Client: A tryptophan on one of the target's helices stands out in this site. The protein is a GCN5-related N-acetyltransferase from Verrucomicrobiota, and I have a 93-residue minibinder for it.

Target: MQFTLRPATAGDYAWLWELKRLTMRAYVEQTWGLWDEAAQEAFFRRSYRSDTVQLVLVNGQNAGLLHVERERSDLFLANIQIHPTFQNRGLGSAVIRTVLESAQALQLPVRLQVLQVNHAAQQLYLRLGFVVATQTPTHVVMRWMPPVA

Starting binder: MDEEIKKFVDEIVEIVEEVREKKYGGKFKKMSKKQKEKFKEKLLKFIKKYKESGDFEEFEQDLFFELIKIAKEEGLDDLLEVIYEVLEEVLEE

A model of the two together, with the target as the first chain:
């Protein structure tokens, strides 16, 4: 599926906040038993201040978010979310593959954290070559290693 | 090991109580000994589960969500307000 990326701007705040509510609320409720709007938006605002947050666009339409941070020893896939309208069409896989292609060019591993209850995302990451590195009570920590030879 | 985690939990509770005292002075009721012990018990259980994870990017976020959950479960509304205020201060940096 074809997509483009552009940096997030201040004007994107409301759309990206609603995206988080649409894609994450059920998982958060399954994990903590509640969705605390104030706390969730506080952490969202902190994340939104990063200059590495990008919108995913399909045919000029907002379709999702991608947030990757380059660390000294790896790439951290801090966030990826696909709007429900664009889900189940291979968009998530396509976006992640561009991250893995960049990681391979840099010869850096990619790491991510996914909620324990989000089995669909975990299965997707396994199919893309991530492996489980460790677990917390709420998350699975996964890592992808660039091919050696 | 259990001692280190227990000390960390005690420190969190002391920080929370300190912020309450600073913000509200003597105008509100401190947690009772029973309330404090129950809060510490729940938080200790949570922290023990994270001990084996090592460096975890979302620990701060998860900790705040757990503190909010415990405060709501125990009916500690004044504590809940303090937790929100601490959260805003921490997230400014």
């Amino acid at each position: 599926m074809q997509f483009t990326l552009r940096p997030a701007t201040a004007g994107d705040y409301a759309w990206l906040w609603e995206l988080k509510r649409l894609t994450m609320r059920a998982y958060v409720e399954q994990t903590w038993g509640l969705w605390d709007e104030a706390a969730q938006e506080a952490f969202f605002r902190r994340s939104y201040r990063s200059d590495t947050v990008q919108l995913v666009l399909v045919n000029g339409q907002n379709a999702g978010l991608l947030h990757v941070e380059r660390e000294r020893s790896d790439l951290f896939l801090a966030n990826i979310q696909i709007h429900p309208t664009f889900q189940n069409r291979g968009l998530g896989s396509a976006v992640i593959r561009t991250v893995l292609e960049s990681a391979q060019a840099l010869q850096l591993p990619v790491r991510l954290q996914v909620l324990q209850v989000n089995h669909a995302a975990q299965q997707l990451y396994l199919r893309l070559g991530f492996v489980v590195a460790t677990q917390t009570p709420t998350h699975v920590v996964m890592r992808w290693m660039p091919p050696v030879a | 090991m259990d001692e280190e985690i227990k000390k960390f939990v005690d420190e969190i509770v002391e920080i929370v109580e300190e912020v309450r005292e600073k913000k509200y002075g003597g105008k509100f009721k401190k947690m009772s000994k029973k309330q404090k012990e129950k809060f510490k018990e729940k938080l200790l259980k949570f922290i023990k589960k994270y001990k084996e994870s090592g460096d975890f990017e979302e620990f701060e976020q998860d900790l705040f969500f757990e503190l909010i959950k415990i405060a709501k479960e125990e009916g500690l509304d004044d504590l809940l307000e303090v937790i929100y205020e601490v959260l805003e201060e921490v997230l400014e940096e």

Consultant: That is the target's Trp32. The structures and effects here are all computed, not measured. Replacements are always in the binder, and the residues they touch are the target's. The template is the best design so far.

Client: Binder Ile68, in helix 3, rests against Asp36. Does Ile68Met make the binder stick better?

Consultant: No, predicted binding is much worse. No reliable pose emerges, so contacts cannot tell us why.

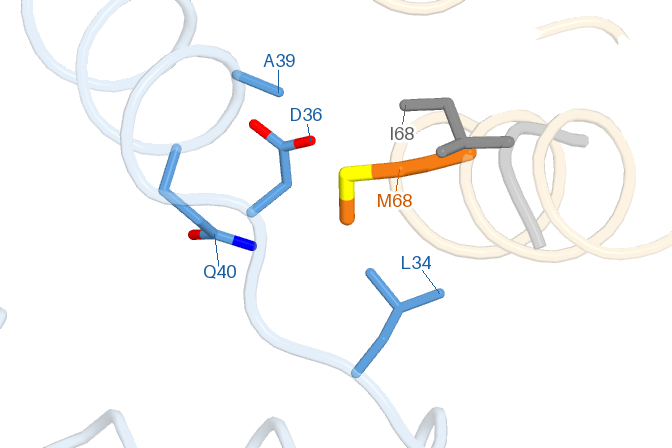
Ile68Met near target Asp36 and Ala39, with the old side chain gray, the new one orange and target residues blue. These views use one predicted model apiece and draw its polar contacts as dashes; the discussion ignores those that don't recur across predictions.

Client: Gln61, also in helix 3, touches Phe43. Is Gln61Tyr worth pursuing?

Consultant: No, it is predicted to bind worse. Tyrosine keeps Phe43 and hydrogen-bonds to Gln40, but binder Ile68 leaves Asp36. The ring may disturb how the helix sits.

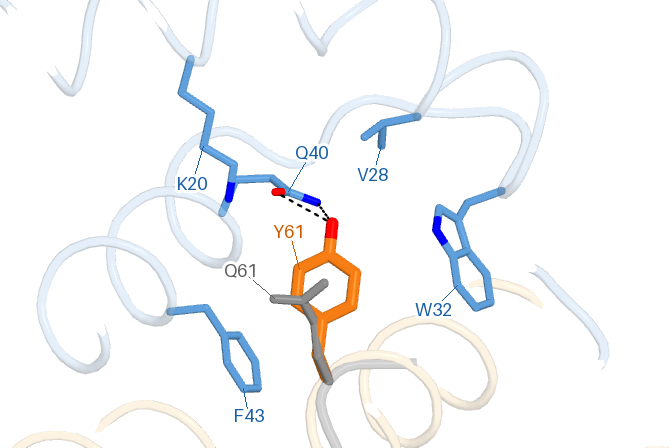
Gln61Tyr beside target Gln40 and Phe43.

Client: Loop residue Glu58 only grazes Gln113 and His139. Does Glu58Phe strengthen, weaken or preserve binding?

Consultant: Strengthens, by this estimate, and it becomes the template. The ring lies against Phe76, Gln113 and His139, probably covering a strand surface that suits an aromatic group better than a charge. Binder Asp55 also gains a hydrogen bond to Gln113.

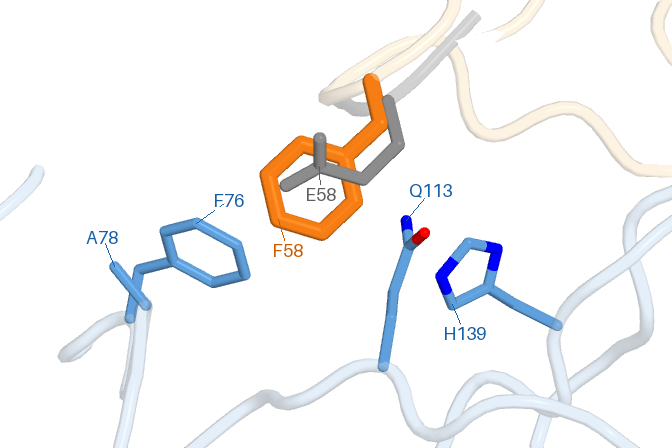
Glu58Phe with target Phe76, Gln113 and His139.

Client: Ile47 in helix 2 has no lasting contact, while Phe65 in helix 3 touches Trp32, Ala39, Gln40 and Phe43. Do Ile47Val and Phe65Met help together?

Consultant: No, modelled binding worsens. Val47 makes no steady contact either, and Met65 keeps only Trp32. Losing a ring that spans this patch is the likely cost, though the replacements are not separated.

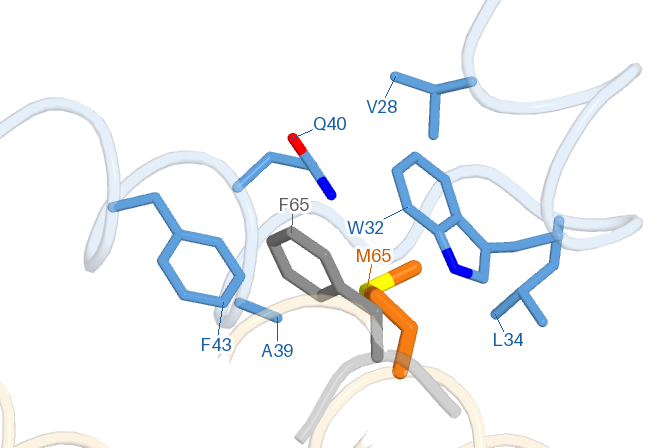
Phe65Met with target Trp32, Ala39, Gln40 and Phe43.

Client: In helix 3, Glu60 forms a salt bridge with Arg46 and Lys69 leans on Trp32. Is Glu60Asp with Lys69Asp worth pursuing?

Consultant: No, the prediction is far worse, without a dependable pose. Shorter side chains may fall short of both partners, but that is conjecture.

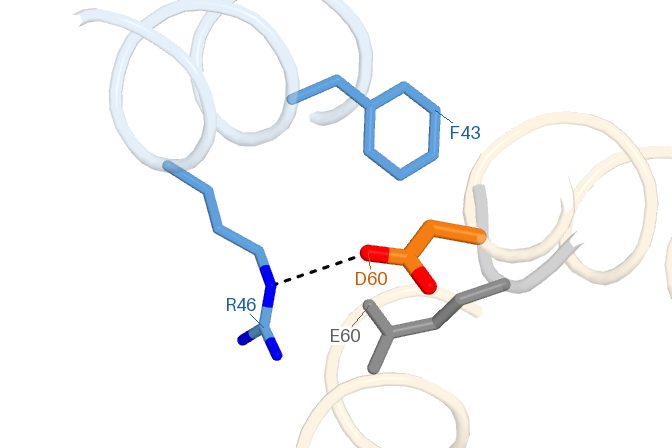
Glu60Asp near target Phe43 and Arg46.

Client: Phe58 covers Phe76, Gln113 and His139, and Leu91 in helix 4 meets Ala42, Phe43 and Arg46. What is your estimate for Phe58Ile with Leu91Ser?

Consultant: Weaker predicted binding. The pose shifts, Ile58 has no steady partner and Ser91 just brushes Arg49. Binder Phe59 takes over Gln113 and His139, apparently without making up for the lost packing.

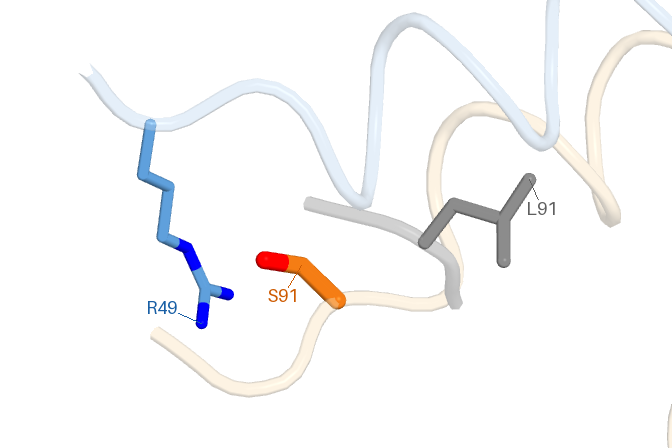
Leu91Ser near target Arg49, with the old binder overlaid on the new pose.

Client: Leu80 in helix 4 has no regular contact with the target. Does Leu80Ser improve binding?

Consultant: No, computed binding falls sharply. Serine scarcely reaches Asp36, and binder Tyr84 loses its hydrogen bond there. Leucine may support the binder's own helix packing, which a small polar residue would do poorly.

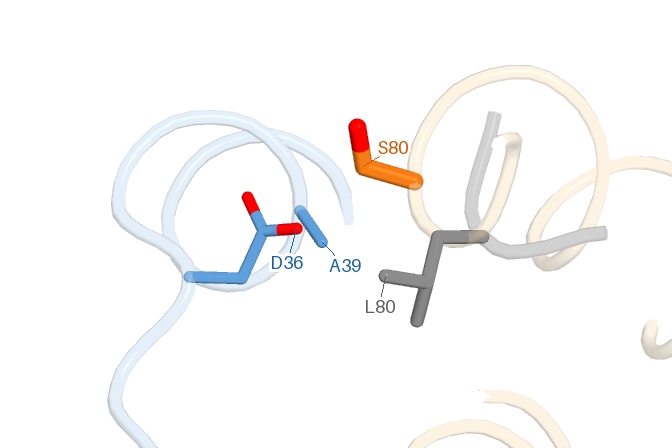
Leu80Ser near target Asp36 and Ala39, with the old binder overlaid on the new pose.

Client: Phe65 spans Trp32, Ala39, Gln40 and Phe43, and its neighbor Glu66 skims Trp32. Is Phe65Trp with Glu66Arg worth pursuing?

Consultant: Not for binding, which is predicted to stay about level, so the template stands. Trp65 keeps all four partners and Arg66 remains marginal. The patch seems to accept either aromatic ring.

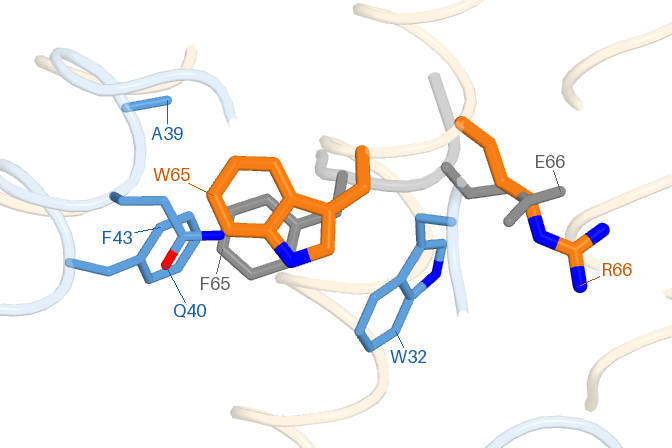
Phe65Trp and Glu66Arg with target Trp32, Ala39, Gln40 and Phe43.

Client: Ile68 sits on Asp36, and Lys69 on Trp32. Do Ile68Trp and Lys69Ile together strengthen, weaken or preserve binding?

Consultant: They weaken it greatly, by this estimate, leaving no trustworthy pose. A bulky ring might crowd the target's loop, but neither replacement can be singled out.

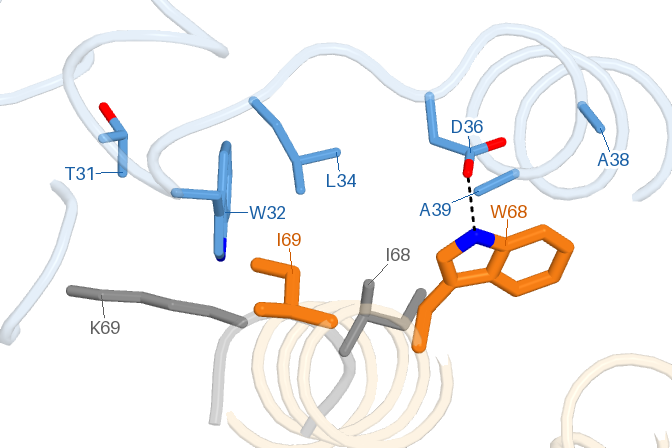
Ile68Trp and Lys69Ile near target Trp32, Leu34 and Asp36.

Client: In helix 2, Tyr50 lies on Thr136 and Pro137, while Glu52 has no settled partner. Does Tyr50Thr with Glu52Ser stick better?

Consultant: No, binding is expected to worsen. Thr50 hardly reaches either residue, and Ser52 adds no contact. Threonine probably cannot replace the broad face a ring offers to proline.

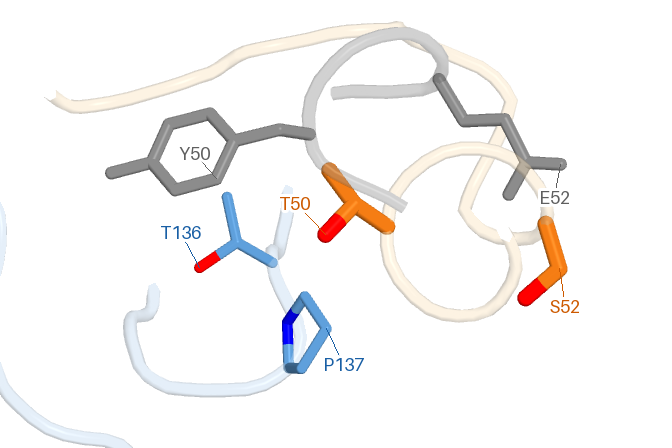
Tyr50Thr and Glu52Ser near target Thr136 and Pro137.

Client: Lys49 in helix 2 touches Pro137. Asp62 in helix 3 touches Trp32 and hydrogen-bonds to Thr138. Is Lys49Leu with Asp62Trp worth pursuing?

Consultant: No, it is modelled to bind far worse. Leu49 keeps Pro137. Trp62 keeps Trp32, reaches His139 and bonds to Gln113, but the Thr138 bond goes and binder Phe58 loses Gln113. The indole may be intruding on that ring's space.

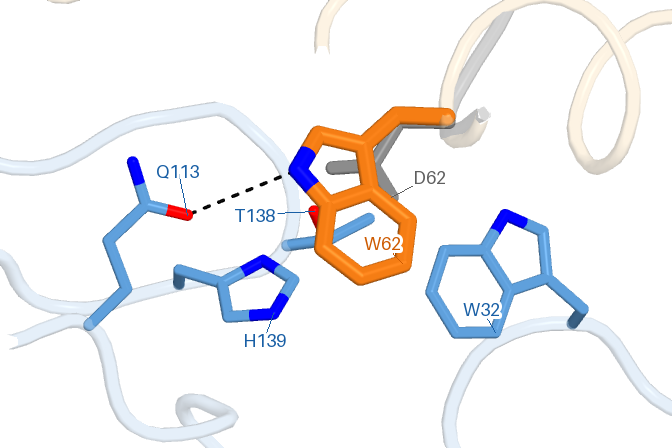
Asp62Trp among target Trp32, Gln113, Thr138 and His139.

Client: Leu91 meets Ala42, Phe43 and Arg46. What is your estimate for Leu91Glu alone?

Consultant: Binding is roughly preserved in the prediction, and the template stays. Glutamate keeps Ala42 and makes a backbone hydrogen bond with Arg49, perhaps offsetting the lost packing. Leucine looks dispensable here.

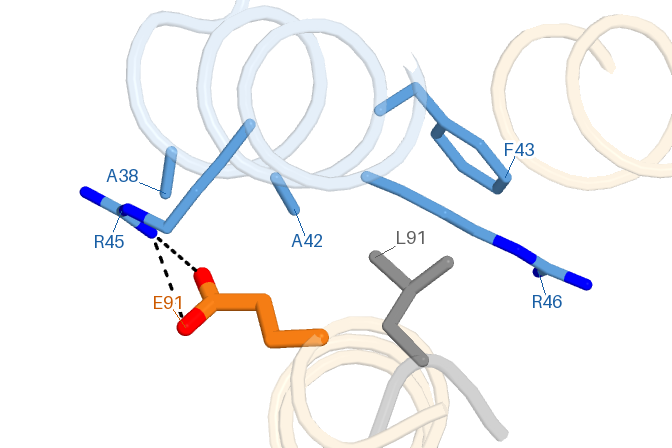
Leu91Glu near target Ala42, Phe43 and Arg46.

Client: Ile68 still touches Asp36. Does Ile68Met help now that the template carries Phe58?

Consultant: No, predicted binding is again much worse. Methionine reaches Leu34, Asp36 and Ala39, but binder Phe65 loses Ala39 and Phe43. In this setting, the longer side chain may unseat that ring.

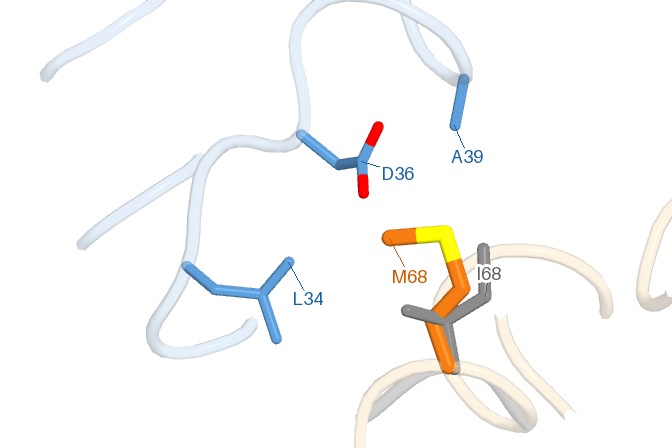
Ile68Met with target Leu34, Asp36 and Ala39.

Client: Glu52 lacks a steady contact, and Tyr84 in helix 4 presses on Asp36 and hydrogen-bonds to it. Is Glu52Ile with Tyr84Asp worth pursuing?

Consultant: No, it binds worse in the prediction. Ile52 finds no partner, and Asp84 pairs with Arg46 in a shifted pose. The acid may be pushed away from Asp36, and the new salt bridge does not rescue the variant.

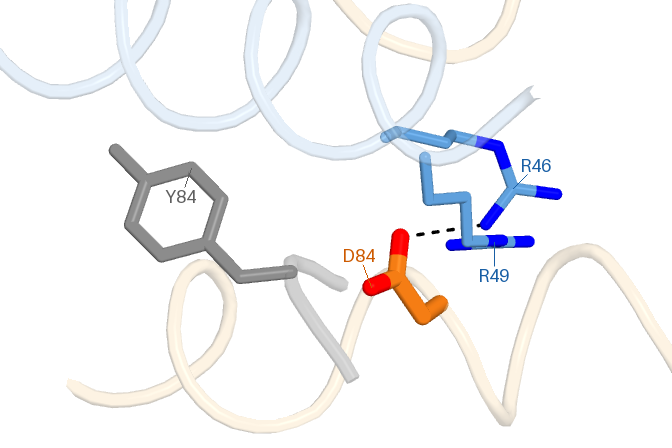
Tyr84Asp with target Arg46 and Arg49, with the old binder overlaid on the new pose.

Client: Lys49 touches Pro137, and Gln61 touches Phe43. Does Lys49Ala with Gln61Glu strengthen, weaken or preserve binding?

Consultant: Weakens, by this estimate. Ala49 nearly loses Pro137, while Glu61 stays on Phe43. Either reduced packing or a charge beside that ring could be responsible.

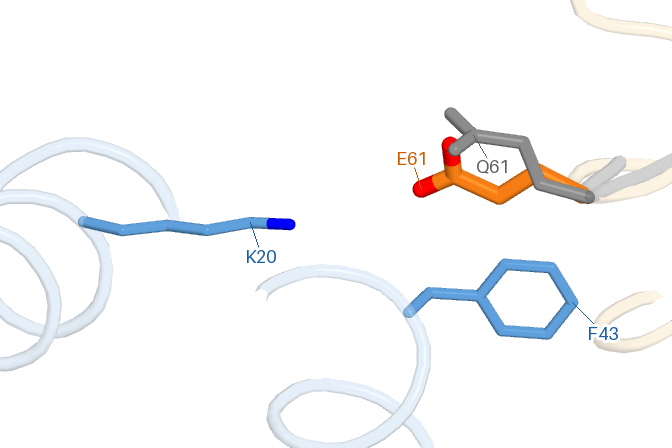
Gln61Glu near target Lys20 and Phe43.

Client: Loop residue Asp55 bonds to Gln113 and touches Val141. Leu87 in helix 4 meets Ala39, Ala42 and Phe43. Does Asp55Glu with Leu87Met stick better?

Consultant: Yes, predicted binding improves, and both enter the template. Glu55 keeps its partners and adds a salt bridge to Arg111, plausibly through its extra reach. Met87 retains Ala39 and Phe43. Their separate shares are unknown.

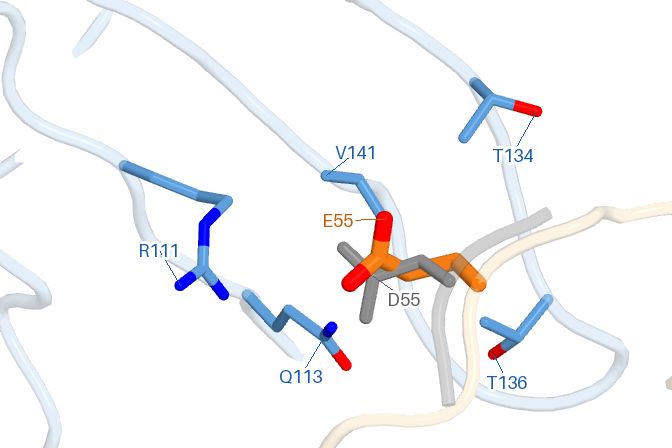
Asp55Glu with target Arg111, Gln113 and Val141.

Client: Loop residue Glu57 touches Phe76 and pairs with Arg111, but lies near the like-charged Glu71. Ile68 rests on Asp36. Is Glu57Ala with Ile68Met worth pursuing?

Consultant: Yes, it is predicted to bind better, and both are carried forward. Ala57 keeps Phe76 and removes the likely repulsion, while binder Glu55 still pairs with Arg111. Met68 meets Leu34, Asp36 and Ala39, this time with binder Phe65 keeping its partners. Since Ile68Met alone does badly on earlier templates, its fit probably depends on the other replacements, and I cannot credit it separately.

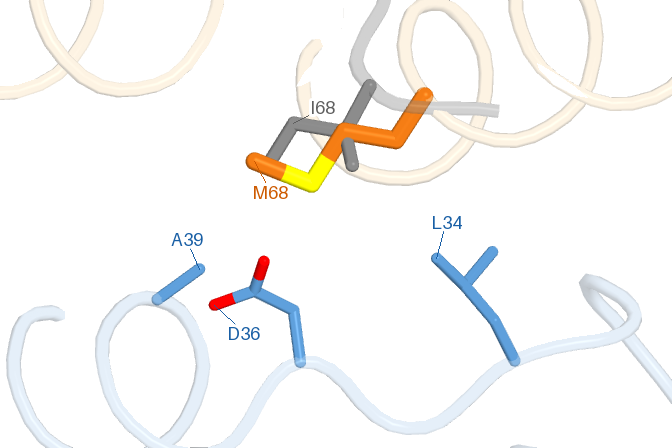
Ile68Met beside target Leu34, Asp36 and Ala39.

Client: Which design comes out best overall?

Consultant: That last variant, with Asp55Glu, Glu57Ala, Glu58Phe, Ile68Met and Leu87Met. Its modelled interface is confident, and its predicted binding is far better than the starting binder's.

Final binder: MDEEIKKFVDEIVEIVEEVREKKYGGKFKKMSKKQKEKFKEKLLKFIKKYKESGEFAFFEQDLFFELMKIAKEEGLDDLLEVIYEVMEEVLEE

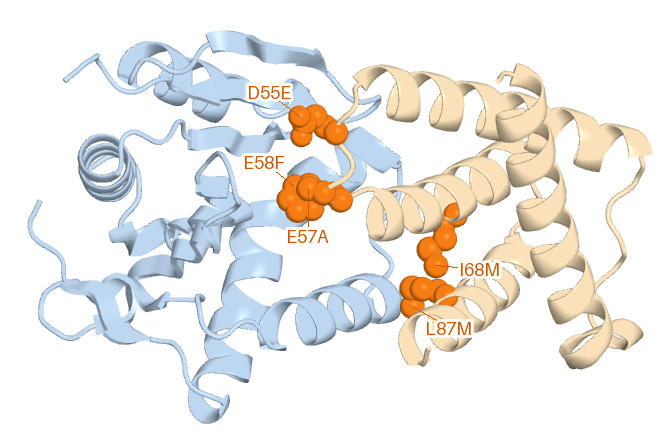
The final complex, with the target pale blue, the binder pale orange and side chains that differ from the start as orange spheres.

Client: So what does this target want from a binder?

Consultant: The predictions favor aromatic rings at three binder positions: 58 against Phe76, Gln113 and His139, 65 between Trp32 and Phe43, and 50 on Thr136 and Pro137. They also favor a long acid at 55 for Arg111, a small neutral residue at 57 near Glu71, and Asp62 bonding to Thr138. In helix 4, the preferred set is Leu80, Tyr84 and Met87, while 91 tolerates glutamate.

They discourage serine at 80 and tyrosine at 61. Tryptophan at 62 or 68 and aspartate at 60, 69 or 84 also look risky, though each appears only in a pair. Methionine at 68 is favored only alongside the other final replacements, so judge it in the design that will carry it.